Interviewer: The target is a 4Fe-4S ferredoxin-type domain-containing protein from Bacillota.

Target sequence: MTKINAKGFLFNVDRCIGCHSCVLACKNENKTAAAVSWRRVTDNGGEGRYLSISCNHCSSPECFRVCPEHAYIKRRDGIVLIDSNRCAGCQTCVGACPYKAPQFDHAANRTGKCNYCIDRQKAGLLPACVTACPTGALQVHDFNKYGEKGTVPTVEGFPDIRLTKPSIRFYPPKEKKRYWINN

Starting minibinder: DIEELREIFEKFRKGPDSEKTIKMLKEALEGMKNPEIRERFEALVSMLQDPGYRKEFLELIRKN

Modelled complex:
Amino acid sequence: MTKINAKGFLFNVDRCIGCHSCVLACKNENKTAAAVSWRRVTDNGGEGRYLSISCNHCSSPECFRVCPEHAYIKRRDGIVLIDSNRCAGCQTCVGACPYKAPQFDHAANRTGKCNYCIDRQKAGLLPACVTACPTGALQVHDFNKYGEKGTVPTVEGFPDIRLTKPSIRFYPPKEKKRYWINN
Amino acid sequence: DIEELREIFEKFRKGPDSEKTIKMLKEALEGMKNPEIRERFEALVSMLQDPGYRKEFLELIRKN
């Protein structure tokens, strides 16, 4: 397939419970330092509504554009990777990414980020974060197979998508309701 | 099962120490009816047996 940005994530805000299991699984799989999290969960305005955000493997990745060492690669399947051997630790990409996906590891003097668990998927497994999500709120999405039907490009609280065109879609959120008996 | 998990994790944000957390999760696991949710939740409980990961989990939950 020749489509750029063909792989990404699908997220259901109504199913996320803020448990951080996806964060913990990612840290375990990628052996990140205690202070480094490539996937992070945020409380969207303190209303018990959560977002789980990592690198979104964007169509127009700012990390790729700004890196002075040209450490980033955008694959034909849309996955954005960083070559740590080329990284000089300057952290320019950390400031440029709207999702703060690149994370600097002080002990390694290198930046890392979500790699879409390529090695797990080569072995027939799903990404660690997806596997660990107890409600199925976080899933992989293959735009070549499923397109955009029934999904929206953003949700309240998600950073601006226009600059980078992130490879993530969302189930349409249910409207907030104050009914005691309807969910 | 999702609403049950949501209630459990809201209690964790307000609740005490790590040993009660694991006990609550194991009890909830026994009550899971949806096999896919049960399997995924079981994986989470397994990871939390490690004291280091359990400590980090509790710190993450409470900072949120």

Designer: Nothing here is measured in a lab; every structure and outcome is a computed prediction.

Interviewer: Take p.Arg40Phe + p.Phe41Val + p.Tyr53Arg + p.Phe57Asn. In binder helix 3, Arg40 hydrogen-bonds to the target's Cys133 backbone and rests on Pro134, which Phe41 grazes. In helix 4, Tyr53 and Phe57 meet target Leu24, and Tyr53 also Asn28. Is predicted binding stronger or weaker?

Designer: Far weaker, with no reliable pose. Losing a hydrogen bond and putting polar groups beside Leu24 could both hurt, but their effects can't be separated. The starting design remains the parent, our best so far.

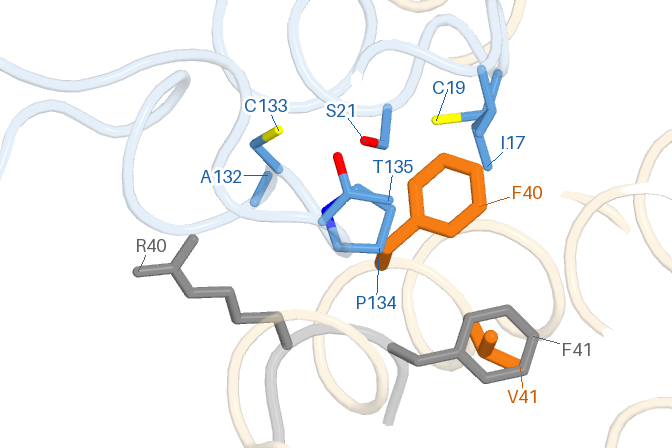
p.Arg40Phe + p.Phe41Val overlaid on the parent's pose near target Cys133 and Pro134, with old side chains gray, new ones orange and target residues blue. Only one of the repeated predictions is pictured each time, with dashes for its possible hydrogen bonds; some don't hold up in repeat predictions, and the text doesn't count them.

Interviewer: Leu5, in binder helix 1, lies against target Ile17. Does p.Leu5Arg reduce predicted binding?

Designer: Yes, and the placement becomes uncertain. A charged group is probably a poor neighbor for that nonpolar side chain.

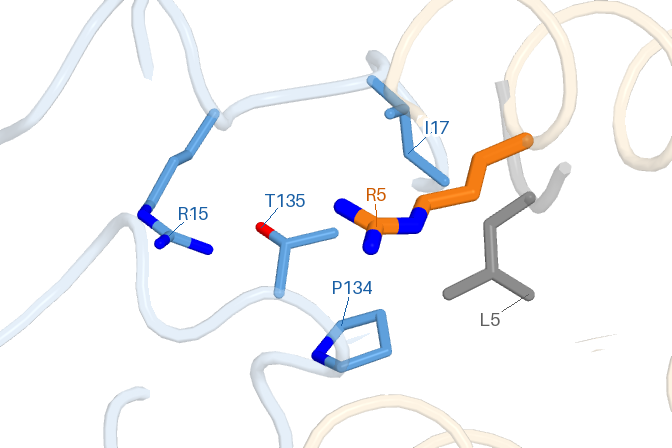
p.Leu5Arg near target Arg15 and Ile17.

Interviewer: Phe9, also in helix 1, covers target Ile17 and Cys19. How does p.Phe9Ile compare with the parent?

Designer: It is predicted to bind about as well. Isoleucine keeps both contacts, and binder Phe57 now reaches Cys19, so an aromatic ring seems unnecessary at position 9. The parent is unchanged.

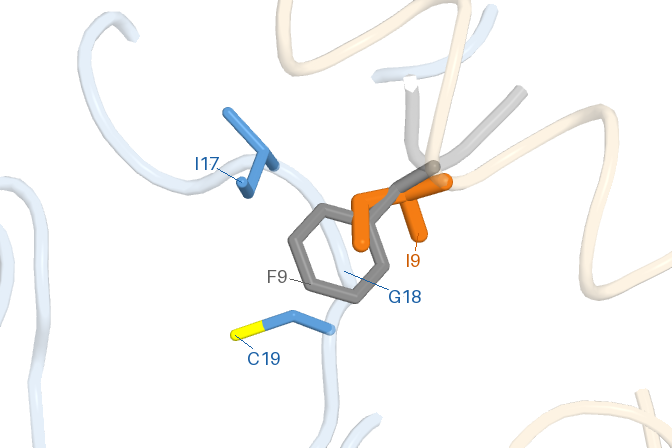
p.Phe9Ile beside target Ile17, Gly18 and Cys19.

Interviewer: Next is p.Leu5Phe + p.Phe9Val + p.Leu44Ser + p.Ile61Val. Besides the two Ile17 contacts, this alters Leu44, against target Ser21, and Ile61, which brushes Cys19 and His20. Stronger or weaker?

Designer: Weaker in the prediction, without a dependable pose. Three side chains shrink while one grows, which may spoil the fit, though no single substitution can be blamed.

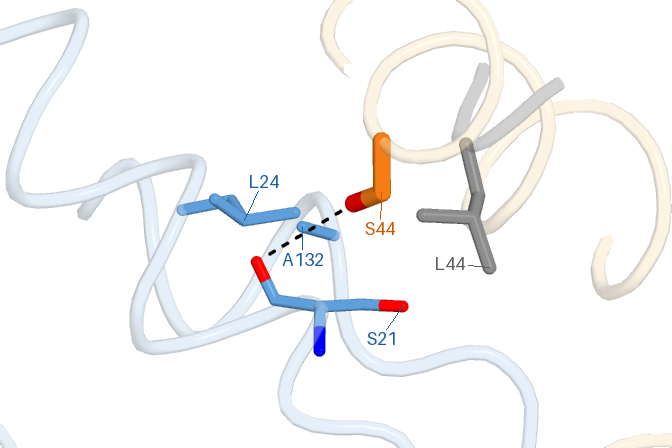
p.Leu44Ser near target Ser21, Leu24 and Ala132.

Interviewer: Does p.Phe9Glu, replacing the ring over target Ile17 and Cys19, reduce predicted binding?

Designer: Yes, greatly, and no convincing pose emerges. Since isoleucine is tolerated, the likely problem is burying a carboxylate against a nonpolar patch.

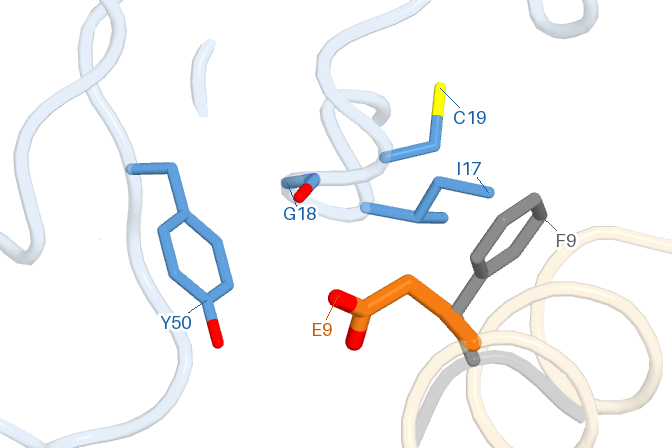
p.Phe9Glu near target Ile17, Cys19 and Tyr50.

Interviewer: Ile2, early in binder helix 1, touches target Arg15 and Thr135. How does p.Ile2Arg compare?

Designer: It is modelled to bind more weakly, with its position unresolved. It probably gives up compact packing and brings a positive charge close to Arg15.

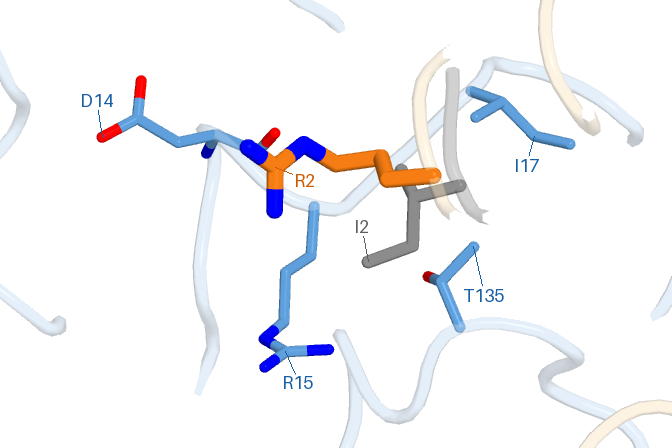
p.Ile2Arg near target Asp14, Arg15 and Thr135.

Interviewer: p.Arg40Leu changes only the arginine that meets target Cys133 and Pro134. Is predicted binding stronger or weaker?

Designer: Weaker, with no trustworthy pose. Leucine is shorter and its side chain cannot donate hydrogen bonds, so this loop may favor arginine's reach and polar tip.

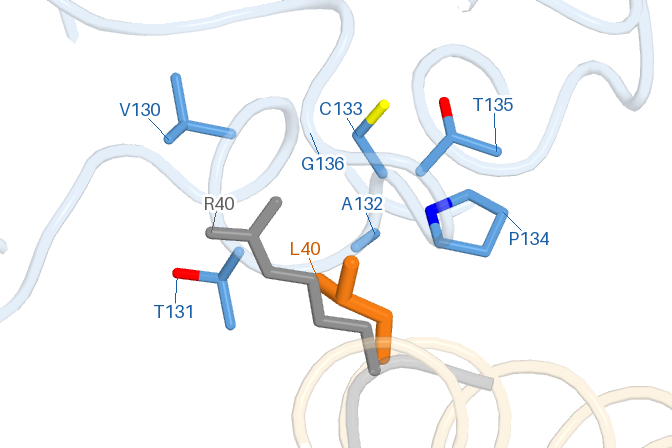
p.Arg40Leu overlaid on the parent's pose beside target Cys133 and Pro134.

Interviewer: p.Phe9Trp + p.Arg40Val alters the contacts with target Ile17 and Cys19 and with Cys133 and Pro134. Does it reduce predicted binding?

Designer: Yes, and the binder has no settled placement. Valine presumably shares leucine's shortcomings at position 40, so the pair tells us little about tryptophan at 9.

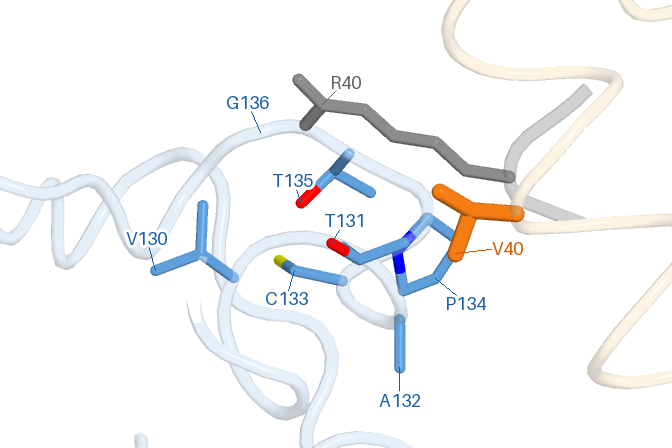
p.Arg40Val overlaid on the parent's pose along target Val130 to Gly136.

Interviewer: Binder Phe57 rests on target Leu24. How does p.Phe57Trp compare with the parent?

Designer: It is predicted to bind more tightly and becomes the new parent. Tryptophan keeps the Leu24 contact and adds a hydrogen bond to the target's Cys19 backbone. Its indole offers both a broad nonpolar face and an NH donor, which likely explains the gain.

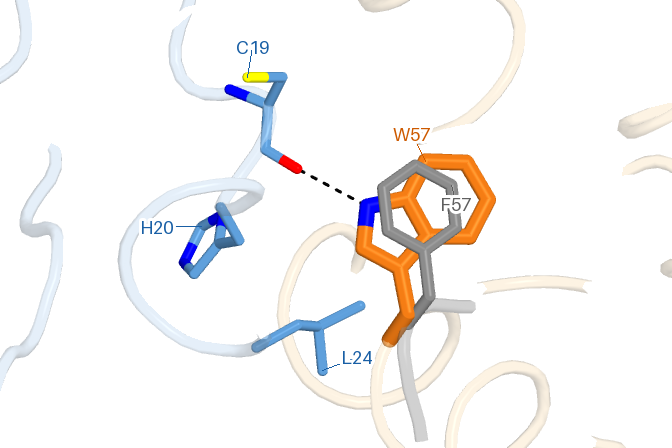
p.Phe57Trp beside target Cys19, His20 and Leu24.

Interviewer: Consider p.Ile2Gln + p.Arg6Met. Ile2 touches target Arg15 and Thr135, while Arg6 lies on Ile17 and hydrogen-bonds to the backbone of Asp14 and Cys16. Stronger or weaker?

Designer: Predicted binding is weaker. Gln2 bonds to the Asp14 backbone and touches Arg15 and Ile17, but leaves Thr135. Met6 keeps only the Ile17 contact. The new bond may not repay those losses, though either substitution could be responsible.

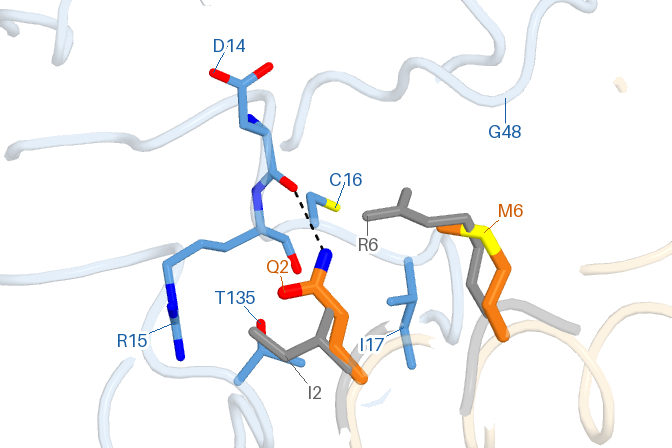
p.Ile2Gln + p.Arg6Met near target Asp14, Arg15, Cys16 and Ile17.

Interviewer: Binder Arg13 hydrogen-bonds to target Tyr50 and the backbone of Ile17 and Gly18, and Ile61 sits against His20. Does p.Arg13Ser + p.Ile61His reduce predicted binding?

Designer: Yes, sharply, leaving no credible pose. Serine is probably too short to bridge those partners, but the more polar histidine may also contribute.

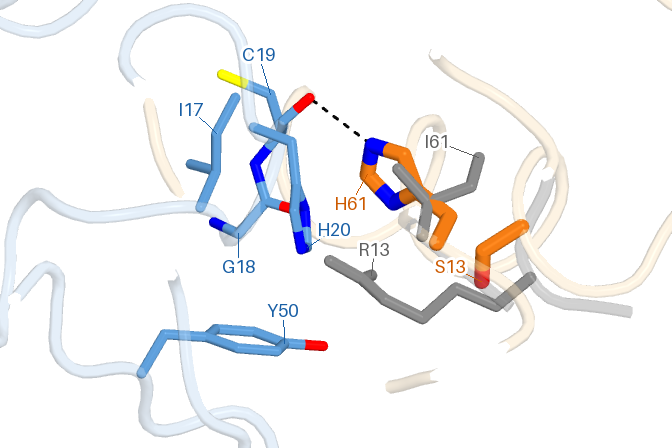
p.Arg13Ser + p.Ile61His near target Ile17, Gly18, His20 and Tyr50.

Interviewer: How does p.Pro51Leu + p.Trp57Asn compare? Pro51, in helix 4, has no lasting target contact, while Trp57 engages Cys19 and Leu24.

Designer: It is expected to bind far more weakly, and its pose is uncertain. I suspect the loss of the large ring over Leu24, although Asn57 never appears alone.

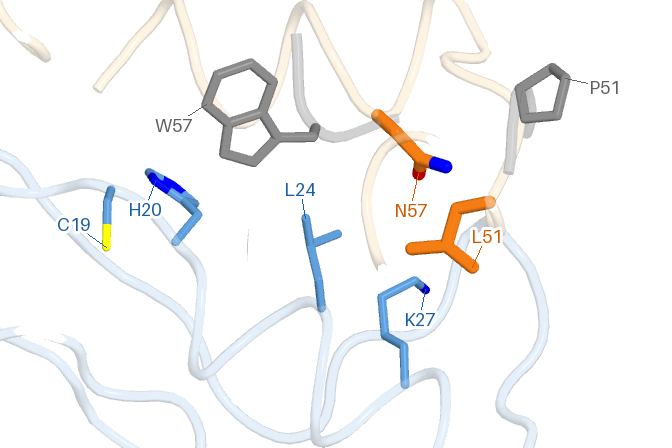
p.Pro51Leu + p.Trp57Asn near target Cys19, Leu24 and Lys27.

Interviewer: Met47, in binder helix 3, touches target Leu24 and Ala25. Is p.Met47Asp stronger or weaker?

Designer: Neither; the predictions are about equal, so the parent stays. Asp47 makes no consistent contact. Binder Phe41 picks up target Ile17 and Thr135, and Tyr53 moves from Asn28 to Leu24, while Leu5 leaves Ile17. These shifts may compensate, or Met47 may simply contribute little.

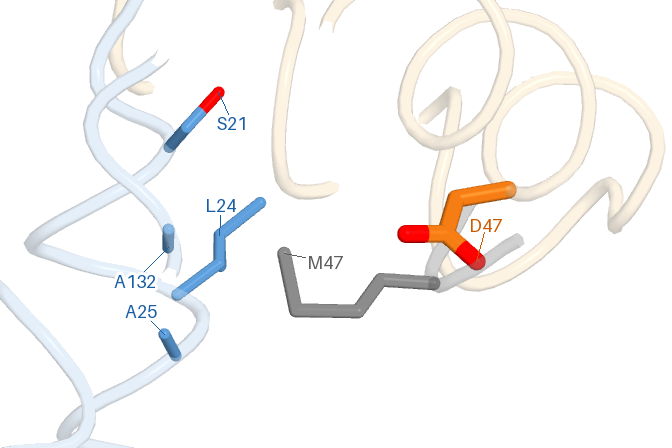
p.Met47Asp near target Ser21, Leu24 and Ala25.

Interviewer: In the parent, Tyr53 touches and hydrogen-bonds to target Asn28, and Pro51 has no regular partner. Does p.Pro51Glu + p.Tyr53Met reduce predicted binding?

Designer: No, it increases it, and both substitutions carry forward. Met53 settles on target Leu24, Glu51 still has no partner, and binder Phe41 loses its hold on Pro134. Flexible, nonpolar methionine may suit Leu24, but replacing proline could also affect the helix, so neither earns sole credit.

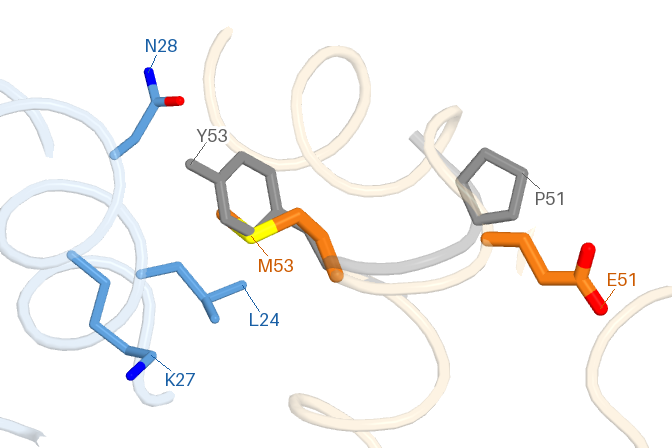
p.Pro51Glu + p.Tyr53Met near target Leu24, Lys27 and Asn28.

Interviewer: Binder Phe41 now only skims target Pro134. How does p.Phe41Leu compare?

Designer: It is predicted to bind more tightly and becomes the parent. Leu41 sits against Pro134, while binder Arg40 gives up packing on Cys133 and gains hydrogen bonds to the backbone of Val130 and Thr131. The smaller side chain may let helix 3 fit this surface better.

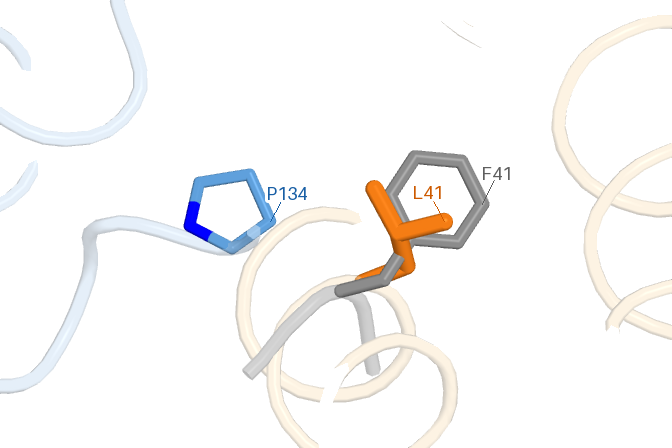
p.Phe41Leu beside target Pro134.

Interviewer: Take p.Phe9Ile + p.Ile37Met + p.Ala43Ile + p.Ile61Val. Phe9 covers target Ile17 and Cys19, Ile37 grazes Pro134, Ala43 has no stable contact, and Ile61 meets His20. Stronger or weaker?

Designer: Much stronger in the prediction, and all four are kept. Ile43 reaches target Thr131 and Ala132, Ile9 retains only Cys19, Met37 brushes Pro134 and Thr135, and Val61 stays on His20. Binder Leu5 leaves Ile17, and Arg40 packs against Cys133 again but loses its bonds to Thr131 and Cys133. The added nonpolar surface at 43 is a plausible contributor, though it isn't isolated. p.Phe9Ile alone was neutral in an earlier parent.

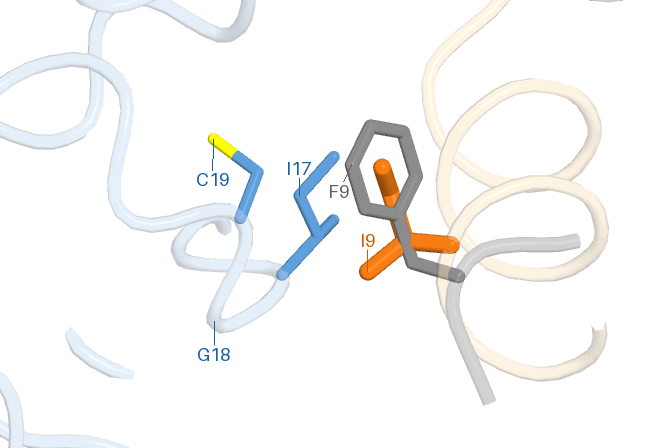
p.Phe9Ile beside target Ile17, Gly18 and Cys19.

Interviewer: Which design comes out best overall?

Designer: That last variant, which has a confidently modelled interface and is predicted to bind far better than the start.

Final sequence: DIEELREIIEKFRKGPDSEKTIKMLKEALEGMKNPEMRERLEILVSMLQDEGMRKEWLELVRKN

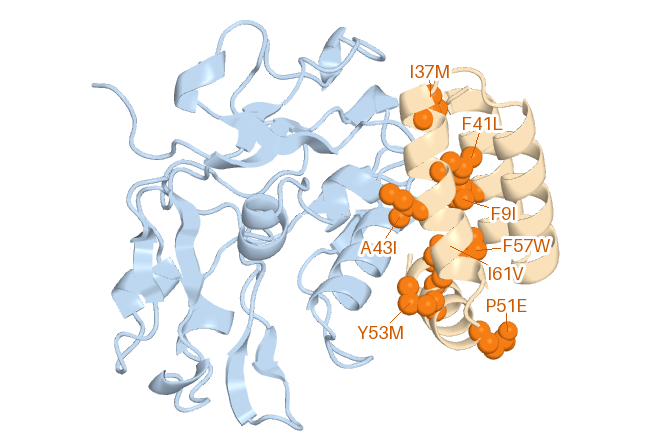
The final complex, with the target pale blue, the binder pale orange and side chains that differ from the start as orange spheres.

Interviewer: What does this target want from a binder?

Designer: The predictions favor nonpolar packing combined with hydrogen bonds to the target's backbone. In binder helix 1, that means hydrophobic residues at 2, 5 and 9, with Arg6 and Arg13 reaching the backbone between target Asp14 and Gly18. The evidence for those two arginines comes from paired substitutions.

In helix 3, they favor arginine at 40 and leucine at 41 against the target's Cys133 and Pro134, possibly helped by isoleucine at 43. Position 47 appears tolerant. In helix 4, tryptophan at 57 both covers target Leu24 and bonds to Cys19, and methionine at 53, introduced with Glu51, adds to that cover.

They argue against arginine at binder positions 2 or 5, glutamate at 9 and shorter nonpolar residues at 40. Asparagine at 57 is suspect too, though it appears only in combinations.